Student: The target is a DUF2185 domain-containing protein from Bacillota, possibly just one domain of it: MFKRNTRKKLNYTRDGFIKLDVRHLIDWDEPTGDGCIVSDMITKEGWKVGYMFRDEPNPDYPDSGWRFLKGDESNEYMSHASNHHVFKLNTVCNYDQDIIPYLTAPVGTHLIRTENDLFIVDDEQSGIVMSLQDR

The starting design is a 69-residue minibinder: MDEELRYELFLVITFLQMMIRQLRKQIRRYRRRGERRKRREAEEKLRILEEILEFLEEYMRERFRDRRR

Co-folded model of the target and the binder:
């Protein structure tokens, strides 16, 4: 379920993100904006998206509502906002093209990657965004 | 800078929302398990976090409303 890009011969930006030759992969015309929040496990460590969900967009930022995680971030990892960064949706698509078919899902949608690299709805939102339940 | 602050507020507010959702789930689990002391402690924490979230959302809305529109 958790998959990682090959780390050999990767170049990094000054801020530690995996450097991409970003291509135009999607058109995003929703009026709330194209910003999204992405776990550093994806953009700095090269993991593929394992869990993604669409929150209500923040009206005070250009926000799509999309949040992208590796999917097994510890509670400690998730307790630090600084382990995550804002990206344009098109940039995240360049990190992981498997997310593209799902981006028009409605607000409130939670999706988990399967072994077949397709995402399915997480009806219970179980074990996912924050693992505080087992404290 | 205002843009740096806007960026940081967006992150903090979003993560506070996530924490609150998880805390609500934890409270439901404590209720089902009959863990009354842990439930009450978590409910007090939840109330505090909800007050902080409301303050930050209002602050961000007032400070940056025109830039959205």
């Amino acid at each position: 379920m958790f998959k990682r890009n090959t780390r050999k011969k990767l170049n990094y930006t000054r801020d530690g993100f995996i450097k991409l030759d970003v291509r135009h992969l999607i058109d995003w015309d929703e009026p709330t904006g194209d910003g999204c929040i992405v776990s550093d496990m994806i953009t700095k460590e090269g993991w593929k998206v394992g869990y993604m969900f669409r929150d209500e967009p923040n009206p005070d930022y250009p926000d799509s509502g999309w949040r992208f995680l590796k999917g097994d971030e510890s509670n400690e990892y998730m307790s630090h906002a600084s382990n995550h960064h804002v990206f344009k949706l098109n940039t995240v698509c360049n990190y992981d093209q498997d997310i593209i078919p799902y981006l028009t899902a409605p607000v409130g949608t939670h999706l988990i990657r399967t072994e077949n690299d397709l995402f399915i709805v997480d009806d219970e939102q179980s074990g996912i965004v924050m693992s505080l339940q087992d404290r | 800078m205002d843009e740096e602050l806007r960026y940081e507020l967006f992150l903090v507010i979003t993560f506070l929302q996530m924490m609150i959702r998880q805390l609500r789930k934890q409270i439901r689990r404590y209720r089902r398990r009959g863990e009354r002391r842990k439930r009450r402690e978590a409910e007090e924490k939840l109330r505090i976090l909800e007050e902080i979230l409301e303050f930050l959302e209002e602050y961000m809305r007032e400070r940056f409303r025109d830039r959205r529109r």

Where do they meet?

Tutor: The binder's first helix lies across target strands bearing I37, F53, R67, H84 and V86. Both binder helices also reach a target loop carrying N58, D60 and Y61. All the structures and binding effects here are computed, not measured. Each round swaps binder residues in the working design, the best so far, and is judged against it.

Student: Round one is R61M, in the second helix, where the arginine rests against target D60. What happens?

Tutor: Predicted binding is greatly reduced. Methionine hardly reaches D60, the binder shifts, and its K25 loses a hydrogen bond to target Q125. Removing a positive charge beside an aspartate may be the cost.

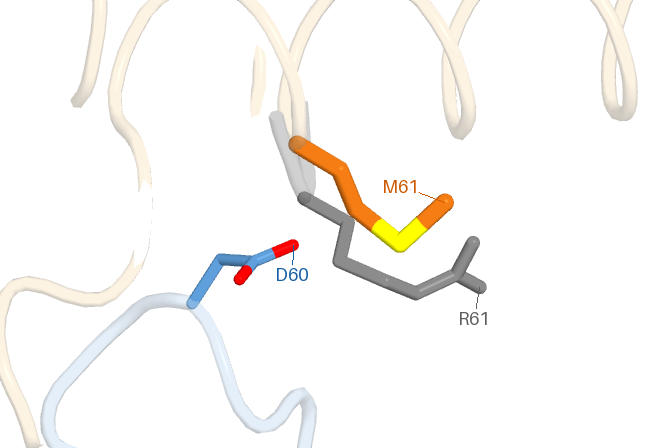
R61M beside target D60, with the old side chain gray, the new one orange and the target blue. The close-ups each come from a single predicted structure, whose polar contacts are dashed; the discussion ignores those that don't recur across predictions.

Student: What about F10V, I13Y and K25R, all in the first helix? F10 contacts target I37, N58, Y61, D63 and V86, I13 grazes N58, and K25 bonds to the Q125 backbone.

Tutor: They bring a large predicted loss, with no reliable placement of the binder. Valine probably cannot fill the ring's space, though the swaps aren't separated.

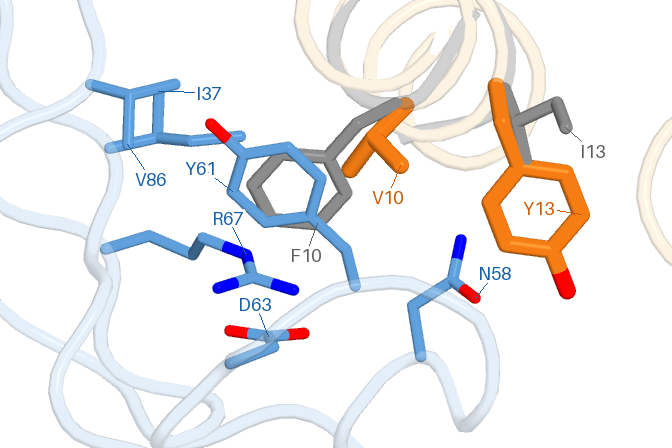
F10V and I13Y, overlaid on the earlier pose, near target I37, N58 and Y61.

Student: And Y7W, F10I and Q26N? Y7 lies against target V86 and bonds to its backbone, F10 has those same partners, and Q26 brushes R135.

Tutor: Predicted affinity falls steeply, and the binder's position is uncertain. Isoleucine keeps F10's greasiness without its flat shape, which may matter, as may tryptophan's bulk.

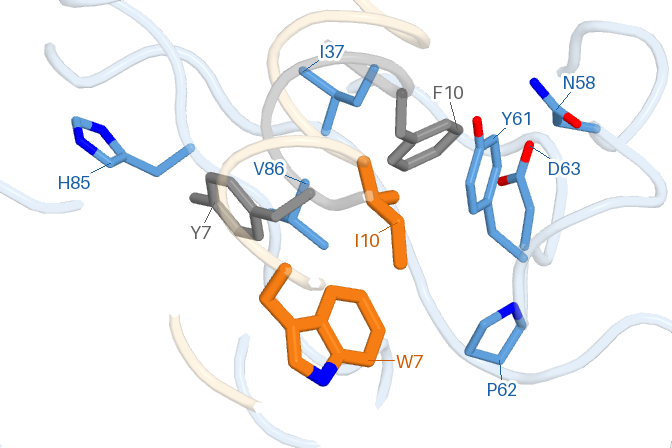
F10I and Y7W near target I37, Y61 and V86.

Student: Next come F10E, L11I and R65K. L11 shares target I37 and V86 with F10, while R65, in the second helix, skims D60.

Tutor: Predicted binding is much reduced, with no trustworthy pose. Glutamate would put a negative charge among nonpolar groups and near target D63, making it the likeliest culprit.

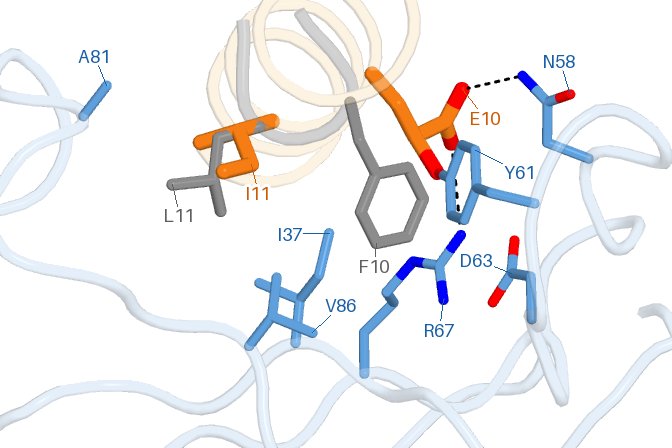
F10E and L11I near target I37, D63 and V86.

Student: How do R6I, R61L and R68V fare? R6 touches target Y61 and bonds to the D60 backbone. R61 and R68, in the binder's tail, touch D60, and R68 bonds to the P59 backbone.

Tutor: The predicted loss is large, and no arrangement is convincing. Stripping so much positive charge from beside an acidic loop could explain it.

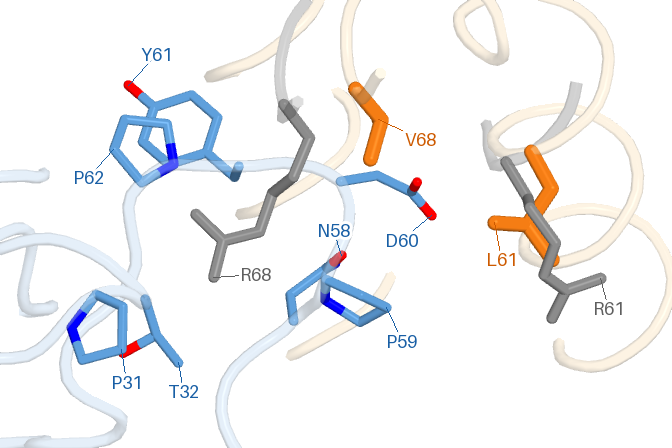
R68V and R61L, overlaid on the earlier pose, near target P59 and D60.

Student: Take L11Y, T14L and R61K. L11 sits on target I37 and V86, T14 on I37 and R67, and R61 on D60.

Tutor: Predicted affinity drops sharply, without a dependable pose. Lysine preserves the charge, so I suspect crowding over target I37 from the larger side chains at 11 and 14.

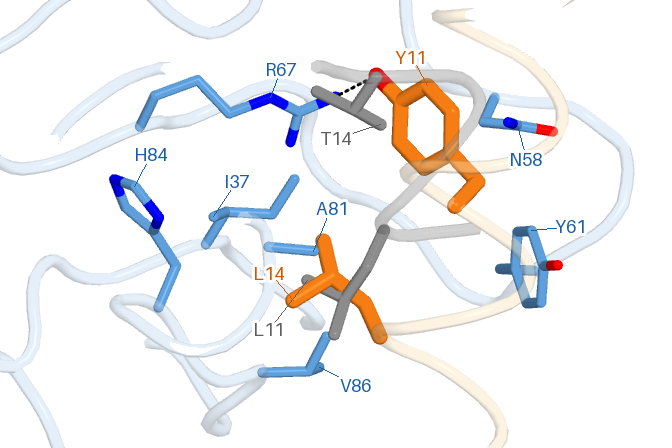
L11Y and T14L near target I37, R67 and V86.

Student: What does M60Q do alone? That second-helix methionine leans on target D60 and Y61.

Tutor: It gives a large predicted loss. Glutamine keeps D60 and hydrogen-bonds to N58, but leaves Y61. The binder shifts, its L11 meeting target H84 and its K25 losing the Q125 bond. In this design, the new bond apparently doesn't compensate.

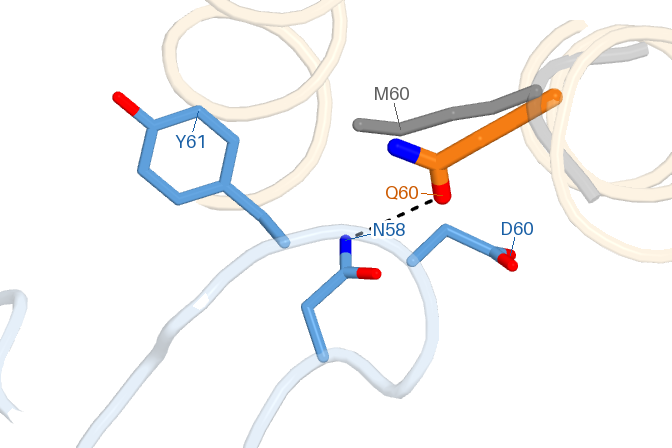
M60Q beside target N58, D60 and Y61.

Student: And M60V, replacing that same methionine against target D60 and Y61?

Tutor: Predicted binding is far weaker, and the placement is doubtful. Valine may be too short to reach the loop, and its branching suits helices poorly.

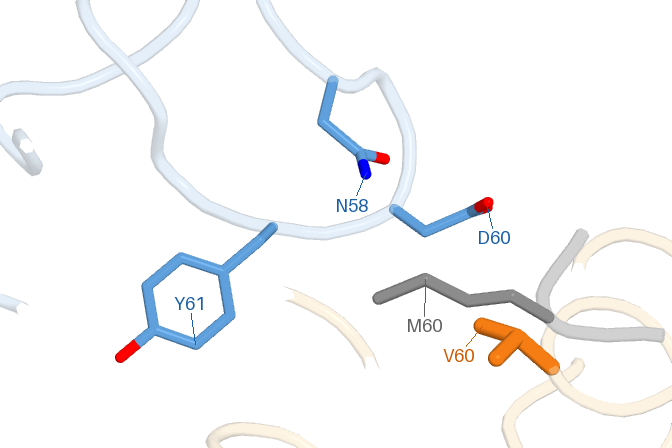
M60V near target N58, D60 and Y61.

Student: Now R21A, E57D and R61H. R21 forms a salt bridge with target D55, E57 just reaches D60, and R61 rests on it.

Tutor: Predicted affinity falls a long way, with no credible pose to inspect. Losing R61 is a plausible cause, since replacing it alone was costly.

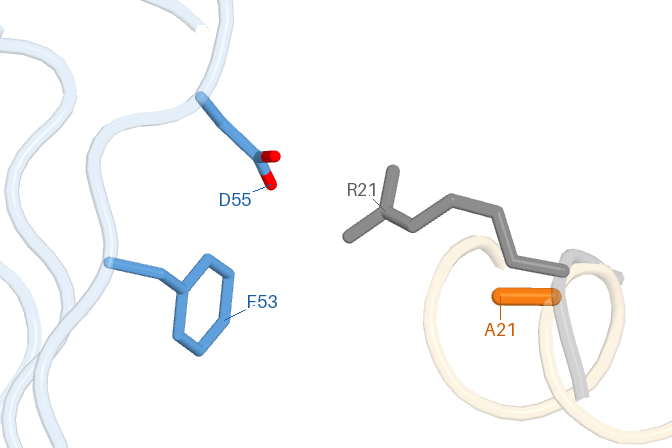
R21A, overlaid on the earlier pose, near target F53 and D55.

Student: What about T14G, R21A and K25R? T14 touches target I37 and R67, R21 pairs with D55, and K25 bonds to the Q125 backbone.

Tutor: Predicted binding is greatly improved, and this becomes the working design. G14 makes little contact, A21 settles on target F53, and R25 lies against Y51 and bonds to the G71 backbone. The binder shifts: L11 gains target H85 and F15 gains S79, while Y7 loses its V86 bond and M60 leaves Y61. Smaller side chains may let the helix seat closer. R21A and K25R each appeared in earlier losses, so the credit belongs to the combination.

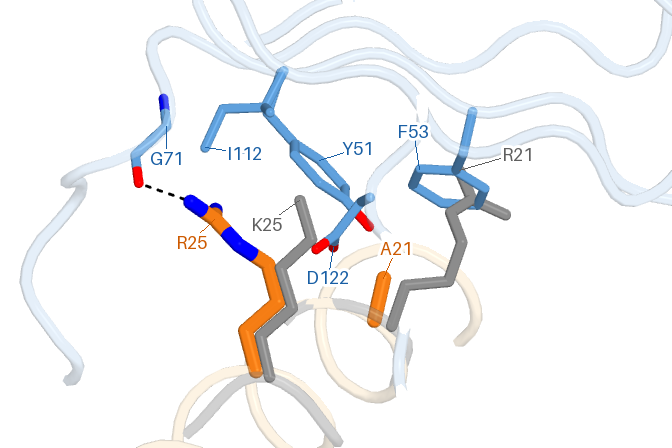
K25R and R21A, with the old binder overlaid on the new pose, near target Y51, F53 and G71.

Student: From there, how do A21M, R25E and M60Y do? A21 sits on target F53, R25 on Y51 and G71, and M60 on N58 and D60.

Tutor: The result is a large predicted loss with an unresolved pose. Glutamate cannot donate arginine's hydrogen bond, and the two bulkier replacements may crowd the interface.

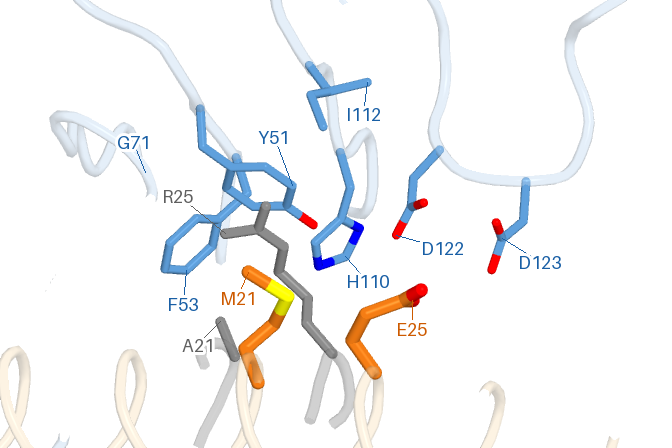
R25E and A21M near target Y51, F53 and G71.

Student: And R28H? This first-helix arginine makes salt bridges with target D122 and E124.

Tutor: Predicted affinity rises, so H28 is carried forward. Histidine rests on E124 without either bridge, while binder M18 gains target V38 and R25 gains Q125. Perhaps the shorter side chain lets its neighbours fit better, and exposed salt bridges often contribute little.

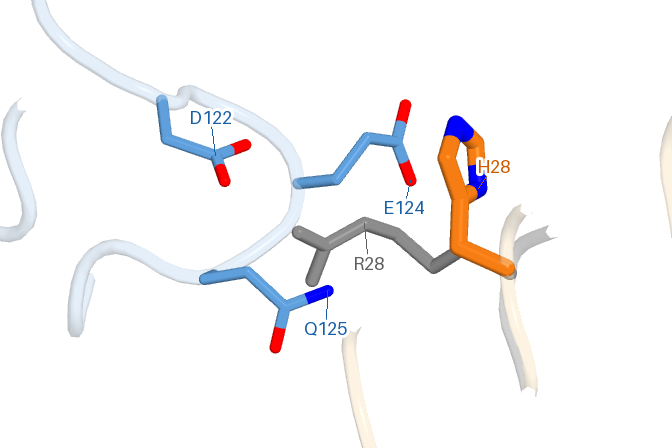
R28H beside target D122, E124 and Q125.

Student: Next are R25H, Q26M and M60K. R25 engages target Y51, G71 and Q125, Q26 now hydrogen-bonds to N75, and M60 touches N58 and D60.

Tutor: Predicted binding is heavily reduced, and the pose is unreliable. Histidine probably lacks arginine's reach, and methionine cannot replace Q26's bond.

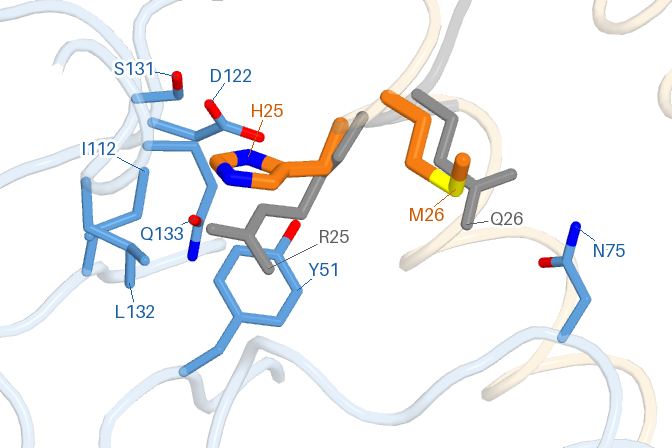
R25H and Q26M near target Y51 and N75.

Student: What of Q22M? Q22, in the first helix, touches target E73 and M78 and bonds to the E73 backbone.

Tutor: Predicted binding is essentially unchanged, and Q22 stays. Methionine lies against target L69, G71, D72 and M78, seemingly trading a hydrogen bond for packing of similar worth.

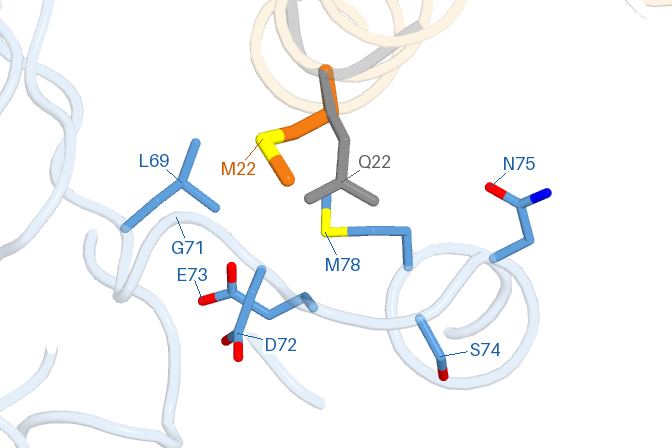
Q22M among target L69, G71, E73 and M78.

Student: Consider R6K, G14A and F15L. R6 contacts target D60 and Y61, G14 is barely within reach of I37 and R67, and F15 covers S79, H80, A81 and H84.

Tutor: Together they cause a large predicted loss. K6 keeps only D60, and L15 only A81 and H84. A14 now presses on I37 and R67, while binder L11 loses I37 and H85, and M18 loses V38. Even a methyl at 14 may prop the helix away, though that swap isn't isolated.

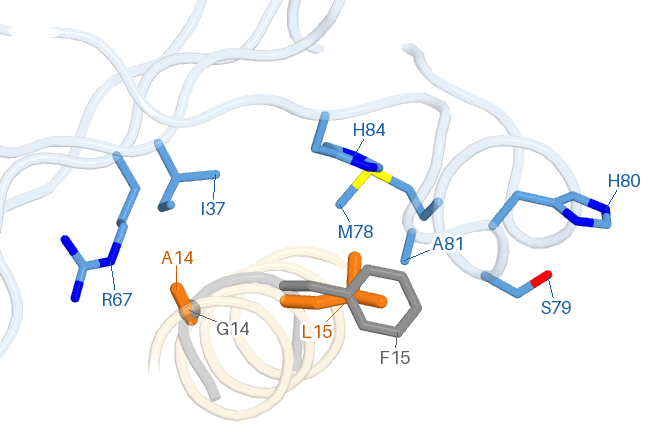
F15L and G14A near target I37, R67, A81 and H84.

Student: How about F10S, I13H and M60I? F10 still spans target I37, N58, Y61, D63 and V86, I13 grazes N58, and M60 touches N58 and D60.

Tutor: Predicted affinity falls substantially. S10 retains just Y61, H13 finds no stable partner, and I60 scarcely meets D60. Binder R6, Y7 and L11 also lose packing, although H28 gains a bond to target E124. F10's ring probably anchors this end of the helix.

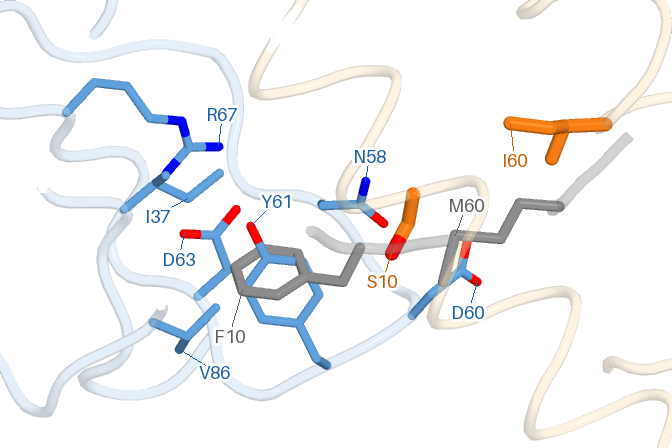
F10S and M60I near target I37, D60, Y61 and V86.

Student: And R6I by itself, where arginine touches target D60 and Y61 and bonds to the D60 backbone?

Tutor: There is no real change in predicted binding, so R6 remains. Isoleucine touches only D60, suggesting that the arginine's charge and bond are dispensable here.

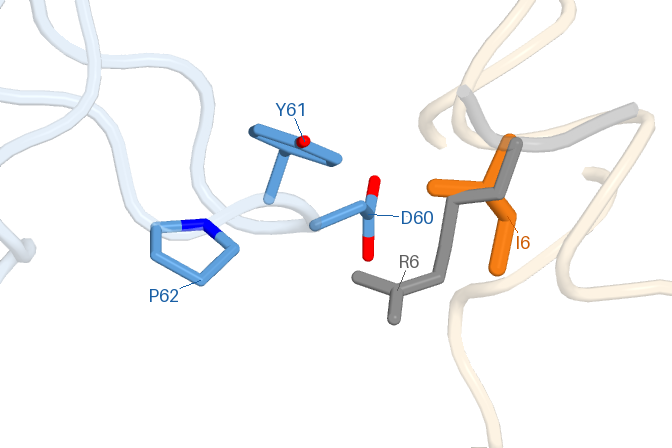
R6I beside target D60, Y61 and P62.

Student: What does F15N do to the ring's hold on target S79, H80, A81 and H84?

Tutor: Predicted affinity holds about level, and F15 is kept. Asparagine touches A81 and hydrogen-bonds to H84 and the M78 backbone. Those bonds may offset the lost packing, including binder L11's on target V86 and M18's on V38.

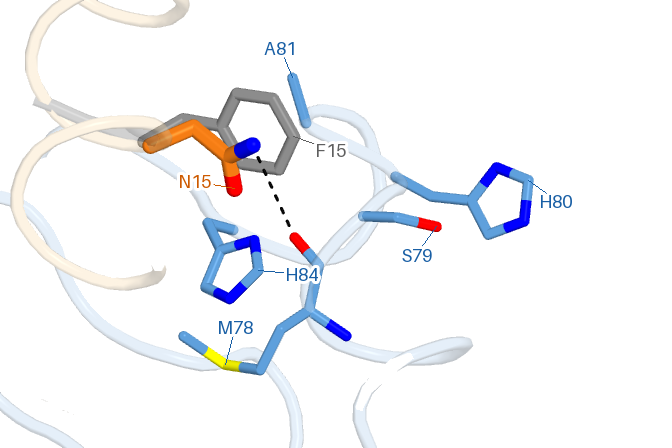
F15N beside target M78, A81 and H84.

Student: Then L11F, M60Q and E62R? L11 touches target I37, H85 and V86, M60 touches N58 and D60, and E62, in the second helix, has no lasting partner.

Tutor: They yield a predicted gain and join the working design. F11 lies on target I37, A81 and H84, Q60 touches D60 and bonds to N58, and R62 stays free. Binder R6 loses Y61 and its D60 bond, and M19 leaves M78. The ring may fill its space better, but no swap can be credited alone. M60Q's earlier cost may not apply because methionine had already left Y61.

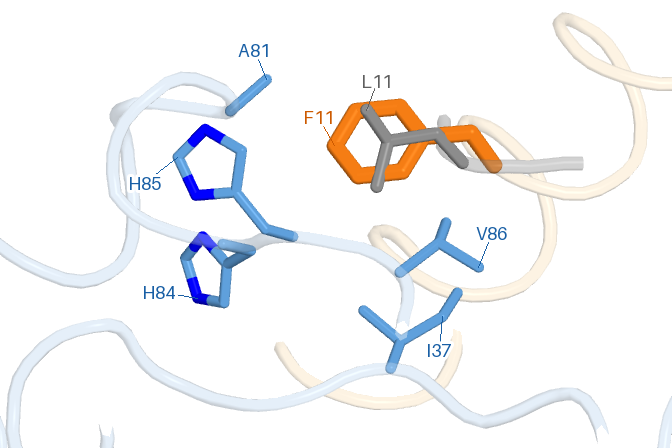
L11F among target I37, A81, H84 and V86.

Student: Which design is best overall?

Tutor: That last one, with a confident modelled interface and predicted binding far above the start. It carries L11F, T14G, R21A, K25R, R28H, M60Q and E62R: MDEELRYELFFVIGFLQMMIAQLRRQIHRYRRRGERRKRREAEEKLRILEEILEFLEEYQRRRFRDRRR

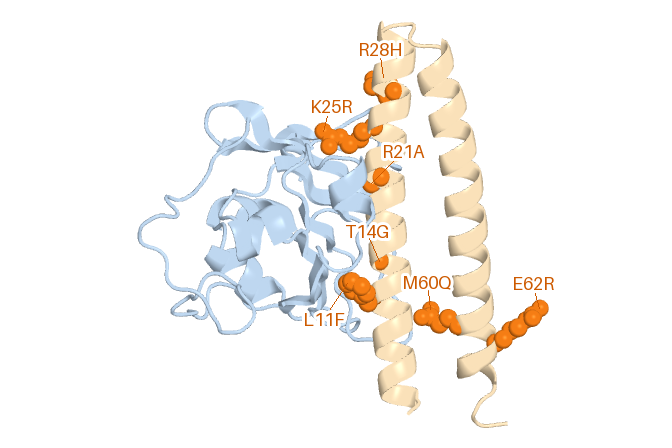
The final complex, with the target pale blue, the binder pale orange and side chains that differ from the start as orange spheres.

Student: So what does this target want from a binder?

Tutor: The predictions favor a first helix with F10 between target I37, Y61 and V86, F11 by A81 and H84, and M18 across I37, F53 and L69. They favor small residues at 14 and 21, facing target I37 and F53, and a long hydrogen-bond donor, R25, reaching Y51 and G71. Much of this rests on grouped swaps or modelled contacts alone.

Single swaps favor histidine over arginine at 28, and arginine over methionine at 61, beside target D60. Position 60 appears to suit methionine or, depending on the rest of the binder, glutamine. There is latitude at 6, 15 and 22, which accept isoleucine, asparagine and methionine respectively.

The predictions argue against losing the ring at 10, adding bulk at 14, putting a short or acidic residue at 25, using valine at 60, or removing R61 from beside the acidic loop.